# A helical minibinder against an Acinetobacter DUF4116 protein

The starting design was a 94-residue minibinder that laid its fourth helix across the helices of a DUF4116 domain-containing protein from Acinetobacter kyonggiensis, with its second helix making contact alongside. Nothing here was made or measured; structures and binding effects alike were computed.

Target sequence: MALRKDGMAIRDILNPTSSMCLMAIENNPMSIQFIDNPSKDLCEYAVKLRPYAIQYIDVYYEDLWMKAVEQRAYVIQFLKEYSEKILKYALHCNPLSLKYIKKEFQSEVIINFALSKDATMKKYIR

Starting binder sequence: SYLDAVEAGKLTPDEAVDAADEALDKRFSKDYGDDIEDIIHEIKDLRQEIQQLIYIIEQRKAEGASPQEINALKYALDRYDYYAFVLQMRVAAN

Computed backbone of the complex, before any changes:
């Protein structure tokens, strides 16, 4: 009940049930950050509601990153480890993603892929 | 306003990207202090603008706008949506 109004209150609940976790996420997907070892299904639900929730999911799920990027390419800025596949998918969804791809992830492969999509992206090479 | 210029079709793709950055950089520089009501008001405004952007994107797609124009509008949508999300997180934290 309280979680339907303030999902962040899950922070104060010891050993929350799956139902409590779902209510918290439905109210505020940011609540995922306070759920220990969330199931993949719960992570998928949080990302479906708000792709930005991906930044709070510690386990790397490639398919979930693909879904998050497809919804909002802008989440690429939260990618923690180099992944040619995810970076290329962000650029496929929107070449302007190069503007948010960290310098350390702008490999020659990634730059060439971005320019193949839109040559004007040259100005965002770091 | 940014949305008025976008809806009128007056911006090149590069201009649309730059205008979105400028408009949001001004908003990011605002100091709301502890005034939750100001933040809630800003979230409401952003959500209305996000809905307008979604509508404009669909309208421009139907009108045959270039991929470059659509990509610039999607970029603006992503930035507005993220800023609204950041503000929502600040409200939730208080």

On binder helix 2, Asp14 and Asp21 paired with target Lys123 and Lys99, while Val17 rested against target Leu96 and Lys99. Along helix 4, Asn71 met target Asn94, and Tyr75 covered target Leu96, Lys99 and Tyr100. In the middle, binder Asp78, Arg79, Asp81 and Tyr82 faced a basic and aromatic patch made of target Arg50, Tyr52, Arg72, Tyr74 and Phe78. Further on, binder Phe85 lay against target Tyr52, and binder Met89 against target Met30. Each trial mutated the best design so far, the incumbent.

## The middle of helix 4

Trial 1 combined Asp78Gly and Tyr82Phe. In their presence, predicted binding appeared greatly diminished. Binder Asp78 had formed a salt bridge with target Arg72 and a hydrogen bond to the backbone of target Tyr74. A glycine has no side chain to do either and tends to loosen a helix, whereas phenylalanine removed only a hydroxyl. That made glycine the likelier cause, though the variant could not be placed reliably.

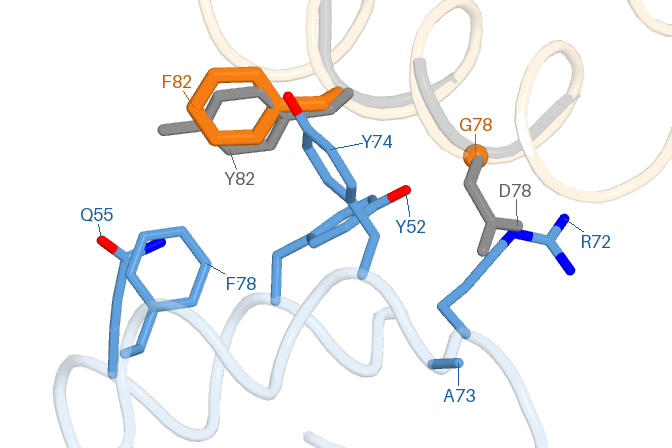
Asp78Gly and Tyr82Phe overlaid on the earlier pose, with old side chains in gray, new ones in orange, and target residues including Tyr52, Arg72 and Tyr74 in blue. Each close-up shows one of several predicted models, with close polar atoms joined by dashes; a bond that most other predictions lack is treated as absent in the text.

Trial 2 made Asp78Phe and Met89Tyr. Basically, the pair pushed modelled binding far downward. No dependable docking emerged, so any explanation rested on the old contacts. One ring replaced the carboxylate beside target Arg72, and another replaced the flexible methionine on target Met30. Lost charge pairing and added bulk were both plausible causes.

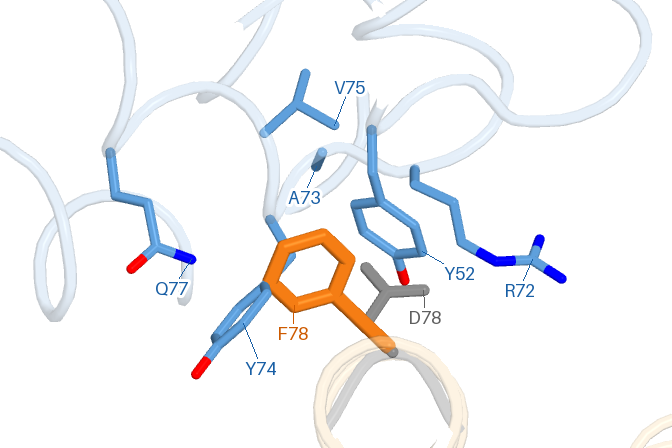
Asp78Phe superposed on the earlier pose, near target Tyr52, Arg72, Ala73 and Tyr74.

In trial 3, the Asp81Met and Tyr82Asn variant lost much of its predicted affinity. Binder Asp81 had bridged target Arg50 and Arg72, and binder Tyr82 had nestled among target Tyr52, Tyr74 and Phe78. Neither replacement held a lasting contact, and the binder sat differently. Presumably an uncharged chain suited the arginines poorly, or a small amide could not stand in for the ring, or both.

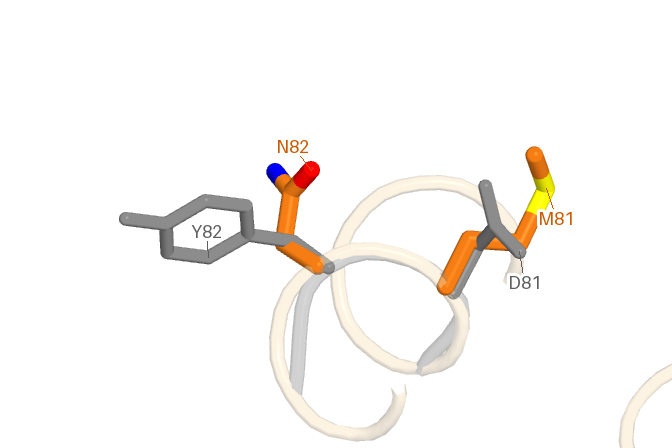
Asp81Met and Tyr82Asn, with the old binder laid onto the new pose and no target residue near enough to draw.

## Along helix 4, between target Asn94 and Arg50

Trial 4 introduced Glu7Ala and Phe85Glu. With these present, computed binding appeared enhanced, and the variant became the incumbent. Binder position 7 had no lasting target contact either way. Position 85 gave up its packing against target Tyr52 for a salt bridge with target Arg50 and contact with Met30. Elsewhere, binder Asp78 gained a hydrogen bond to the target Ala73 backbone, and binder Met89 and Ala92 reached target Met8, although binder Asp81 and Tyr82 lost their hydrogen bonds to target Tyr52. The new charge pair was the natural explanation, but the mutations were not tested apart.

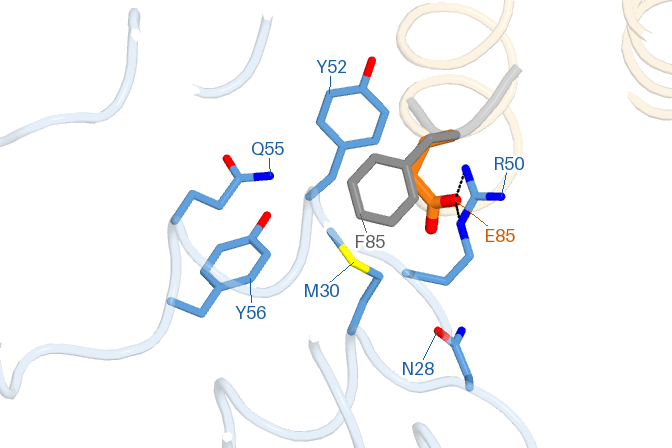
Phe85Glu beside target Met30, Arg50 and Tyr52.

Trial 5 paired Lys74Asp with Tyr82Phe, which pushed predicted binding downward. The phenylalanine kept the same aromatic neighbours, binder Asp81 recovered its hydrogen bond to target Tyr52, and binder position 74 only grazed target Asn94 before and after. The contacts did not explain the loss.

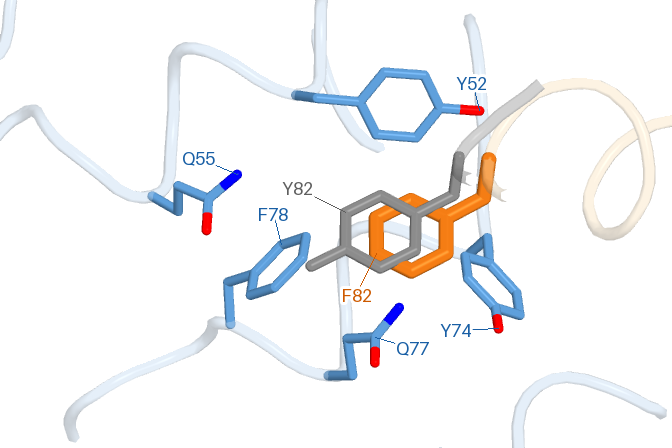
Tyr82Phe among target Tyr52, Tyr74 and Phe78.

In trial 6, the Asn71Asp and Glu85Phe variant lost a great deal of modelled affinity. Binder Asp71 kept both the packing and the backbone hydrogen bond to target Asn94. The restored Phe85 touched target Met30, Arg50, Tyr52 and Gln55 but could form no salt bridge. This suggested that charge mattered more than broad packing there, although the new acid at position 71 may have carried its own cost.

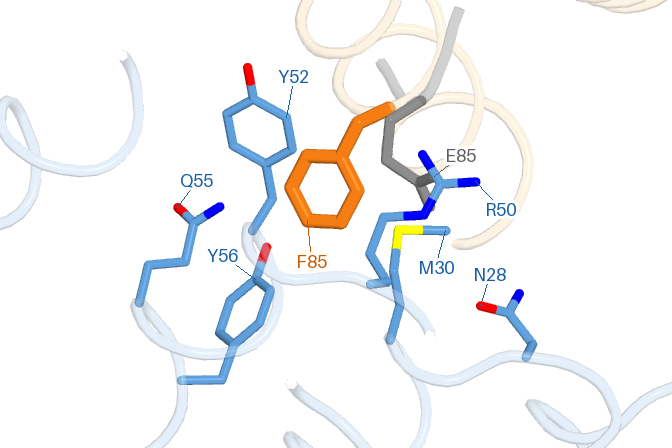
Glu85Phe with target Met30, Arg50, Tyr52 and Gln55.

## The ends of helix 4

Trial 7 brought in Leu73Ile and Met89Gln. In their presence, predicted binding appeared stronger, and both joined Glu7Ala and Phe85Glu in the incumbent. Binder position 73 had no persistent target contact in either form. Gln89 let go of target Met8, stayed against Met30 and added a hydrogen bond to target Tyr56. Glutamine is about as long as methionine but ends in an amide, which seemed to suit this partly polar surface. A contribution from Ile73 could not be excluded.

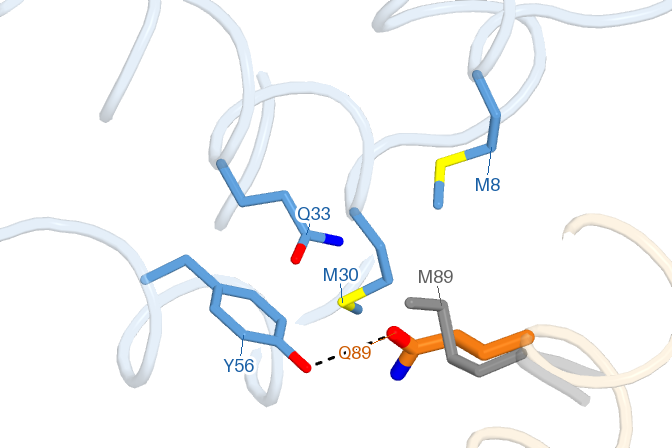
Met89Gln near target Met8, Met30, Gln33 and Tyr56.

Trial 8 made Ala72Gly and Ala92Tyr, and together they drove computed binding sharply downward. Binder position 72 still only brushed target Leu96, while Tyr92 kept target Met8 and reached Asn28. Helix 2 gained contacts, but binder Asp78 lost its hydrogen bonds to the target backbone at Ala73 and Tyr74, and binder Tyr75 came off target Lys99. Either a more flexible helix or a bulky end could have unseated the centre.

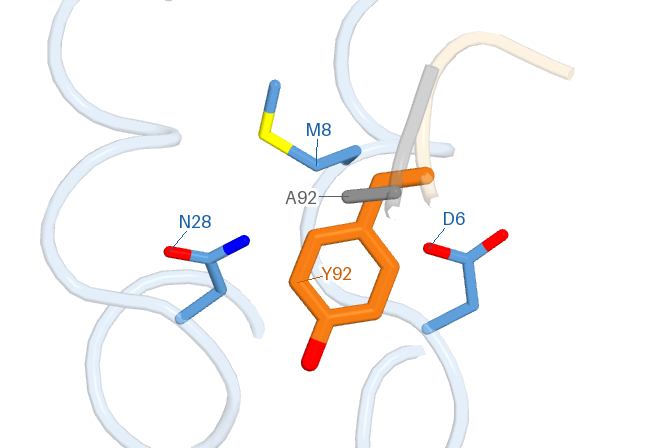
Ala92Tyr beside target Asp6, Met8 and Asn28.

In trial 9, the Asp38Ala and Lys74Asp variant lost predicted affinity. Binder position 38 made no stable target contact, and position 74 remained at the fringe of target Asn94. The hydrogen bond from binder Gln89 to target Tyr56 disappeared, for no evident local reason. Since trial 5 had shared Lys74Asp, suspicion fell on the aspartate, which is a poor helix former.

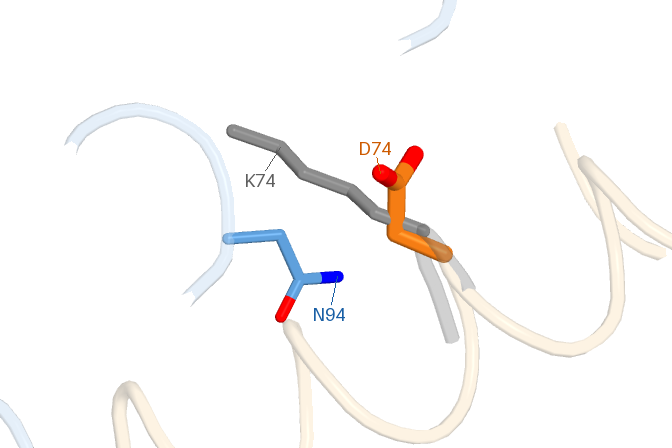
Lys74Asp next to target Asn94.

## Around the target's aromatic residues

Trial 10 combined Tyr82Leu and Glu85Phe. With both in place, modelled binding appeared much diminished. Leu82 reached only target Tyr74, where the ring had also met Tyr52 and Phe78, and Phe85 again gave up the salt bridge to target Arg50. Binder Asp78 also lost its hold on target Arg72 and Tyr52. Thinner packing and weaker charge pairing probably both contributed.

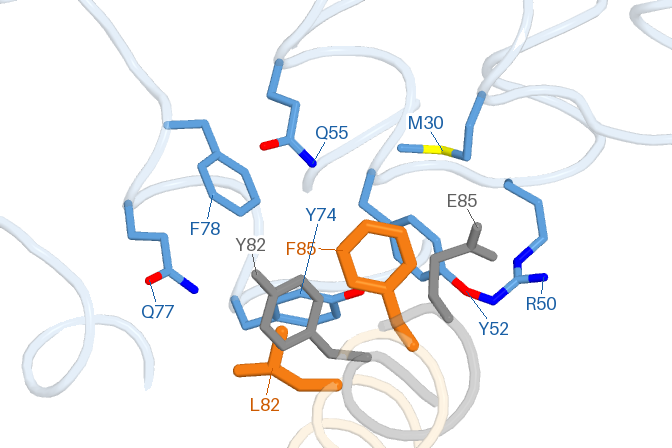
Tyr82Leu and Glu85Phe with target Met30, Arg50, Tyr52, Tyr74 and Phe78.

Trial 11 made Tyr75Ala and Arg79Val. Basically, they sent predicted binding steeply downward. Binder Tyr75 had spread over target Leu96, Lys99 and Tyr100, and the long chain of binder Arg79 had lain against target Tyr74. The shorter replacements presumably could not span those gaps, but there was no trustworthy model of the complex to check.

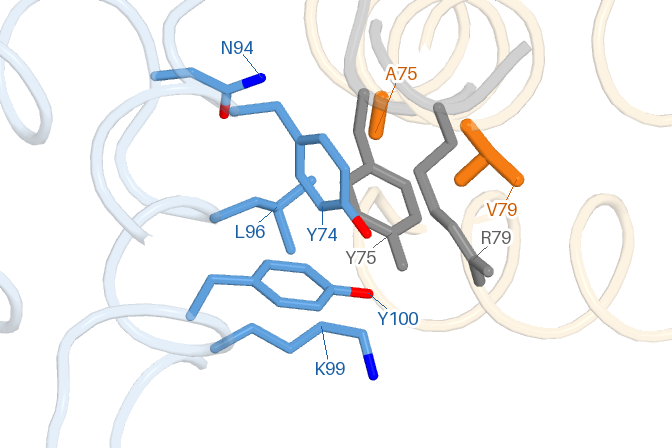
Tyr75Ala and Arg79Val placed on the earlier pose, with target Tyr74, Leu96, Lys99 and Tyr100.

In trial 12, the Tyr82Phe and Gln88Glu variant roughly kept its computed affinity, and the incumbent stayed. Phe82 preserved the aromatic packing, while Glu88 formed a new salt bridge with target Arg50. The hydroxyl at binder position 82 therefore looked dispensable. Another acid may have added little because binder Asp81 and Glu85 already engaged that arginine, though a small gain and a small loss could also have cancelled.

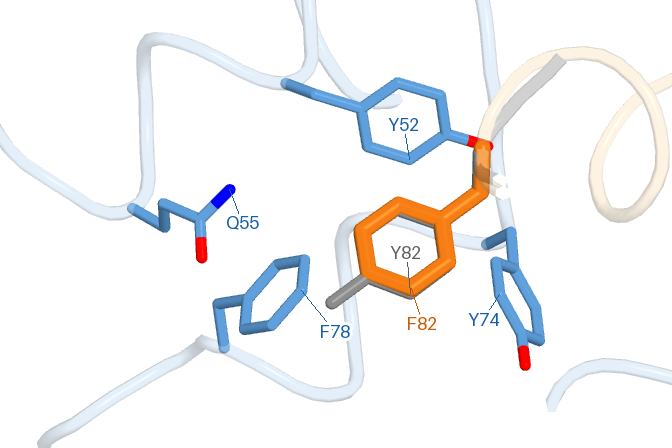
Tyr82Phe against target Tyr52, Gln55, Tyr74 and Phe78.

Trial 13 introduced Lys74Glu and Arg79Met. In their presence, predicted binding appeared severely diminished, and the binder found no convincing placement. Methionine might in principle have mimicked the arginine's packing against target Tyr74, but it lacks the flat, charged head that can favour an aromatic ring. The charge reversal at binder position 74 was just as much a suspect.

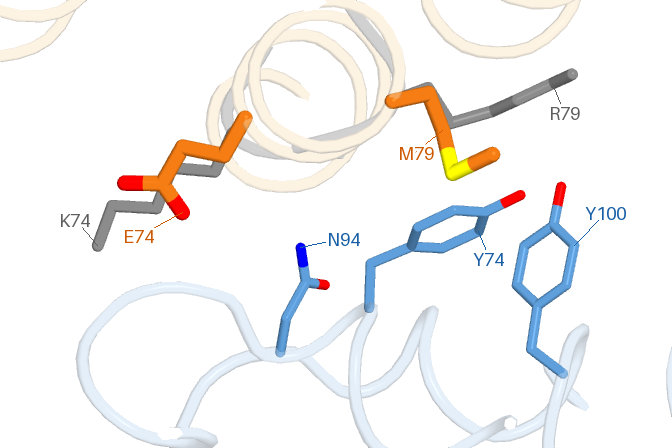
Lys74Glu and Arg79Met overlaid on the earlier pose, near target Tyr74, Asn94 and Tyr100.

Trial 14 paired Leu77Glu with Arg79Leu, which pushed modelled binding a long way down. Glu77 made a salt bridge with target Arg72, which the leucine had hardly reached, but the binder shifted. Position 79 moved from target Tyr74 to Leu96 and Lys99, binder Asn71 left target Asn94, and binder Val17 left target Leu96. Binder Arg47 also approached the like charge of target Arg50. The new salt bridge apparently could not pay for that rearrangement.

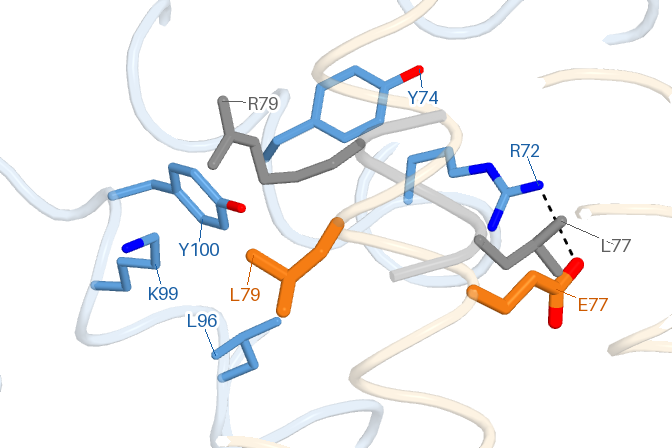
Leu77Glu and Arg79Leu with target Arg72, Tyr74, Leu96 and Lys99.

## The Met30 and Leu96 flanks of the target

In trial 15, the Lys74Glu and Glu85Lys variant suffered a large loss of predicted affinity. No reliable pose was obtained, but in the old arrangement Lys85 would have faced target Arg50, turning attraction into repulsion. That fitted the earlier results at position 85, although an acid at binder position 74 again confounded the reading.

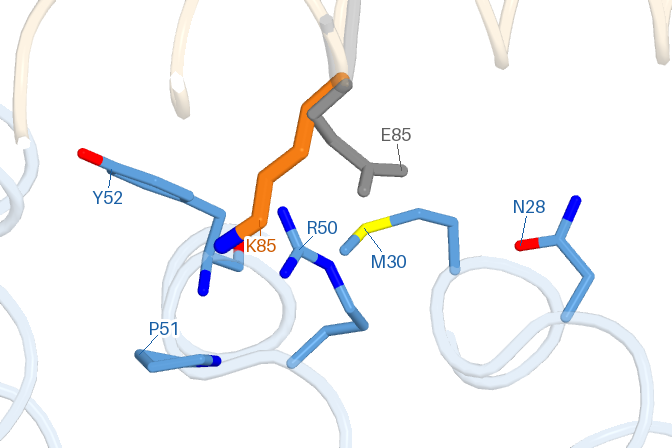
Glu85Lys superposed on the earlier pose, beside target Met30, Arg50 and Tyr52.

Trial 16 combined Lys74Asp and Gln89Leu. With these present, computed binding appeared far weaker. Leu89 still lay against target Met30 but could not hydrogen bond to target Tyr56, and Asp74 scarcely met target Asn94. The drop exceeded those of the other Lys74Asp variants, hinting that the amide at position 89 was useful.

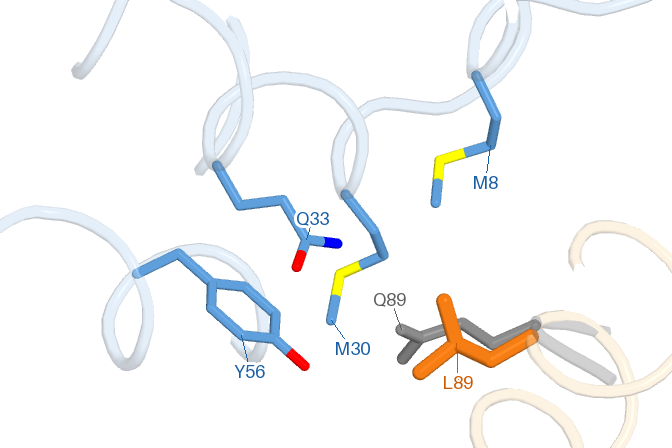
Gln89Leu near target Met30, Gln33 and Tyr56.

Trial 17 made Val17Ile and Leu77Ile, which moved predicted binding downward. Locally little changed, since Ile17 stayed on target Leu96 and Ile77 only skimmed target Arg72. However, binder Asp78 lost its salt bridge with that arginine, and binder Arg47 drew close to target Arg50. Even conservative mutations, it seemed, could disturb the central charges.

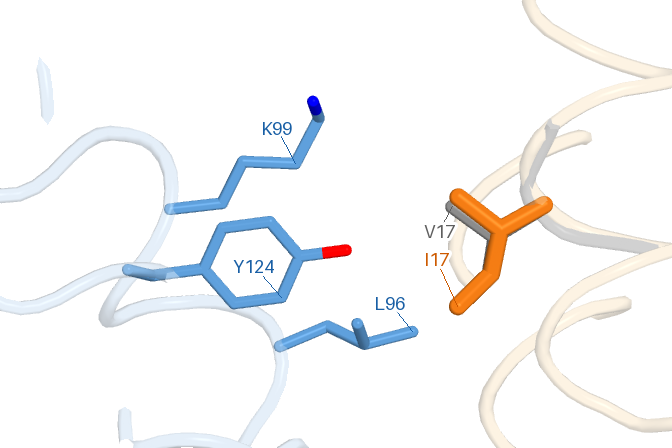
Val17Ile beside target Leu96, Lys99 and Tyr124.

## The whole interface

The best design was the incumbent from trial 7, which carried Glu7Ala, Leu73Ile, Phe85Glu and Met89Gln. It was predicted to bind far better than the start, with a confidently modelled interface.

Final binder sequence: SYLDAVAAGKLTPDEAVDAADEALDKRFSKDYGDDIEDIIHEIKDLRQEIQQLIYIIEQRKAEGASPQEINAIKYALDRYDYYAEVLQQRVAAN

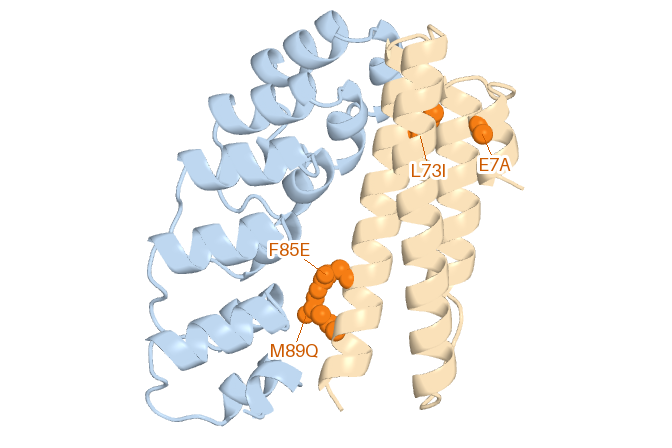
The final complex, with the target in pale blue, the binder in pale orange, and side chains that differ from the start as orange spheres.

The predictions favoured a helix presenting a stripe of acids to target Arg50 and Arg72, supplied by binder Asp78, Asp81 and Glu85, with Asp78 also bonding to the target backbone. Beside that stripe they favoured an aromatic ring at binder position 82, where tyrosine or probably phenylalanine would serve, along with Tyr75 over target Leu96 and Arg79 against target Tyr74. At binder position 89 they leaned toward glutamine, which could both pack against target Met30 and hydrogen bond to Tyr56. Binder Asp14, Val17, Asp21 and Asn71 held the other flank, though those two acids were never varied.

Because mutations always came in pairs, these assignments remained inferences. The predictions disfavoured variants that removed the central acids, shrank the aromatics, replaced Arg79, put glycine into helix 4 or placed an acid at binder position 74. Extra negative charge was no general remedy on this basic surface: it was favoured where it met a target arginine and left the rest of the helix seated.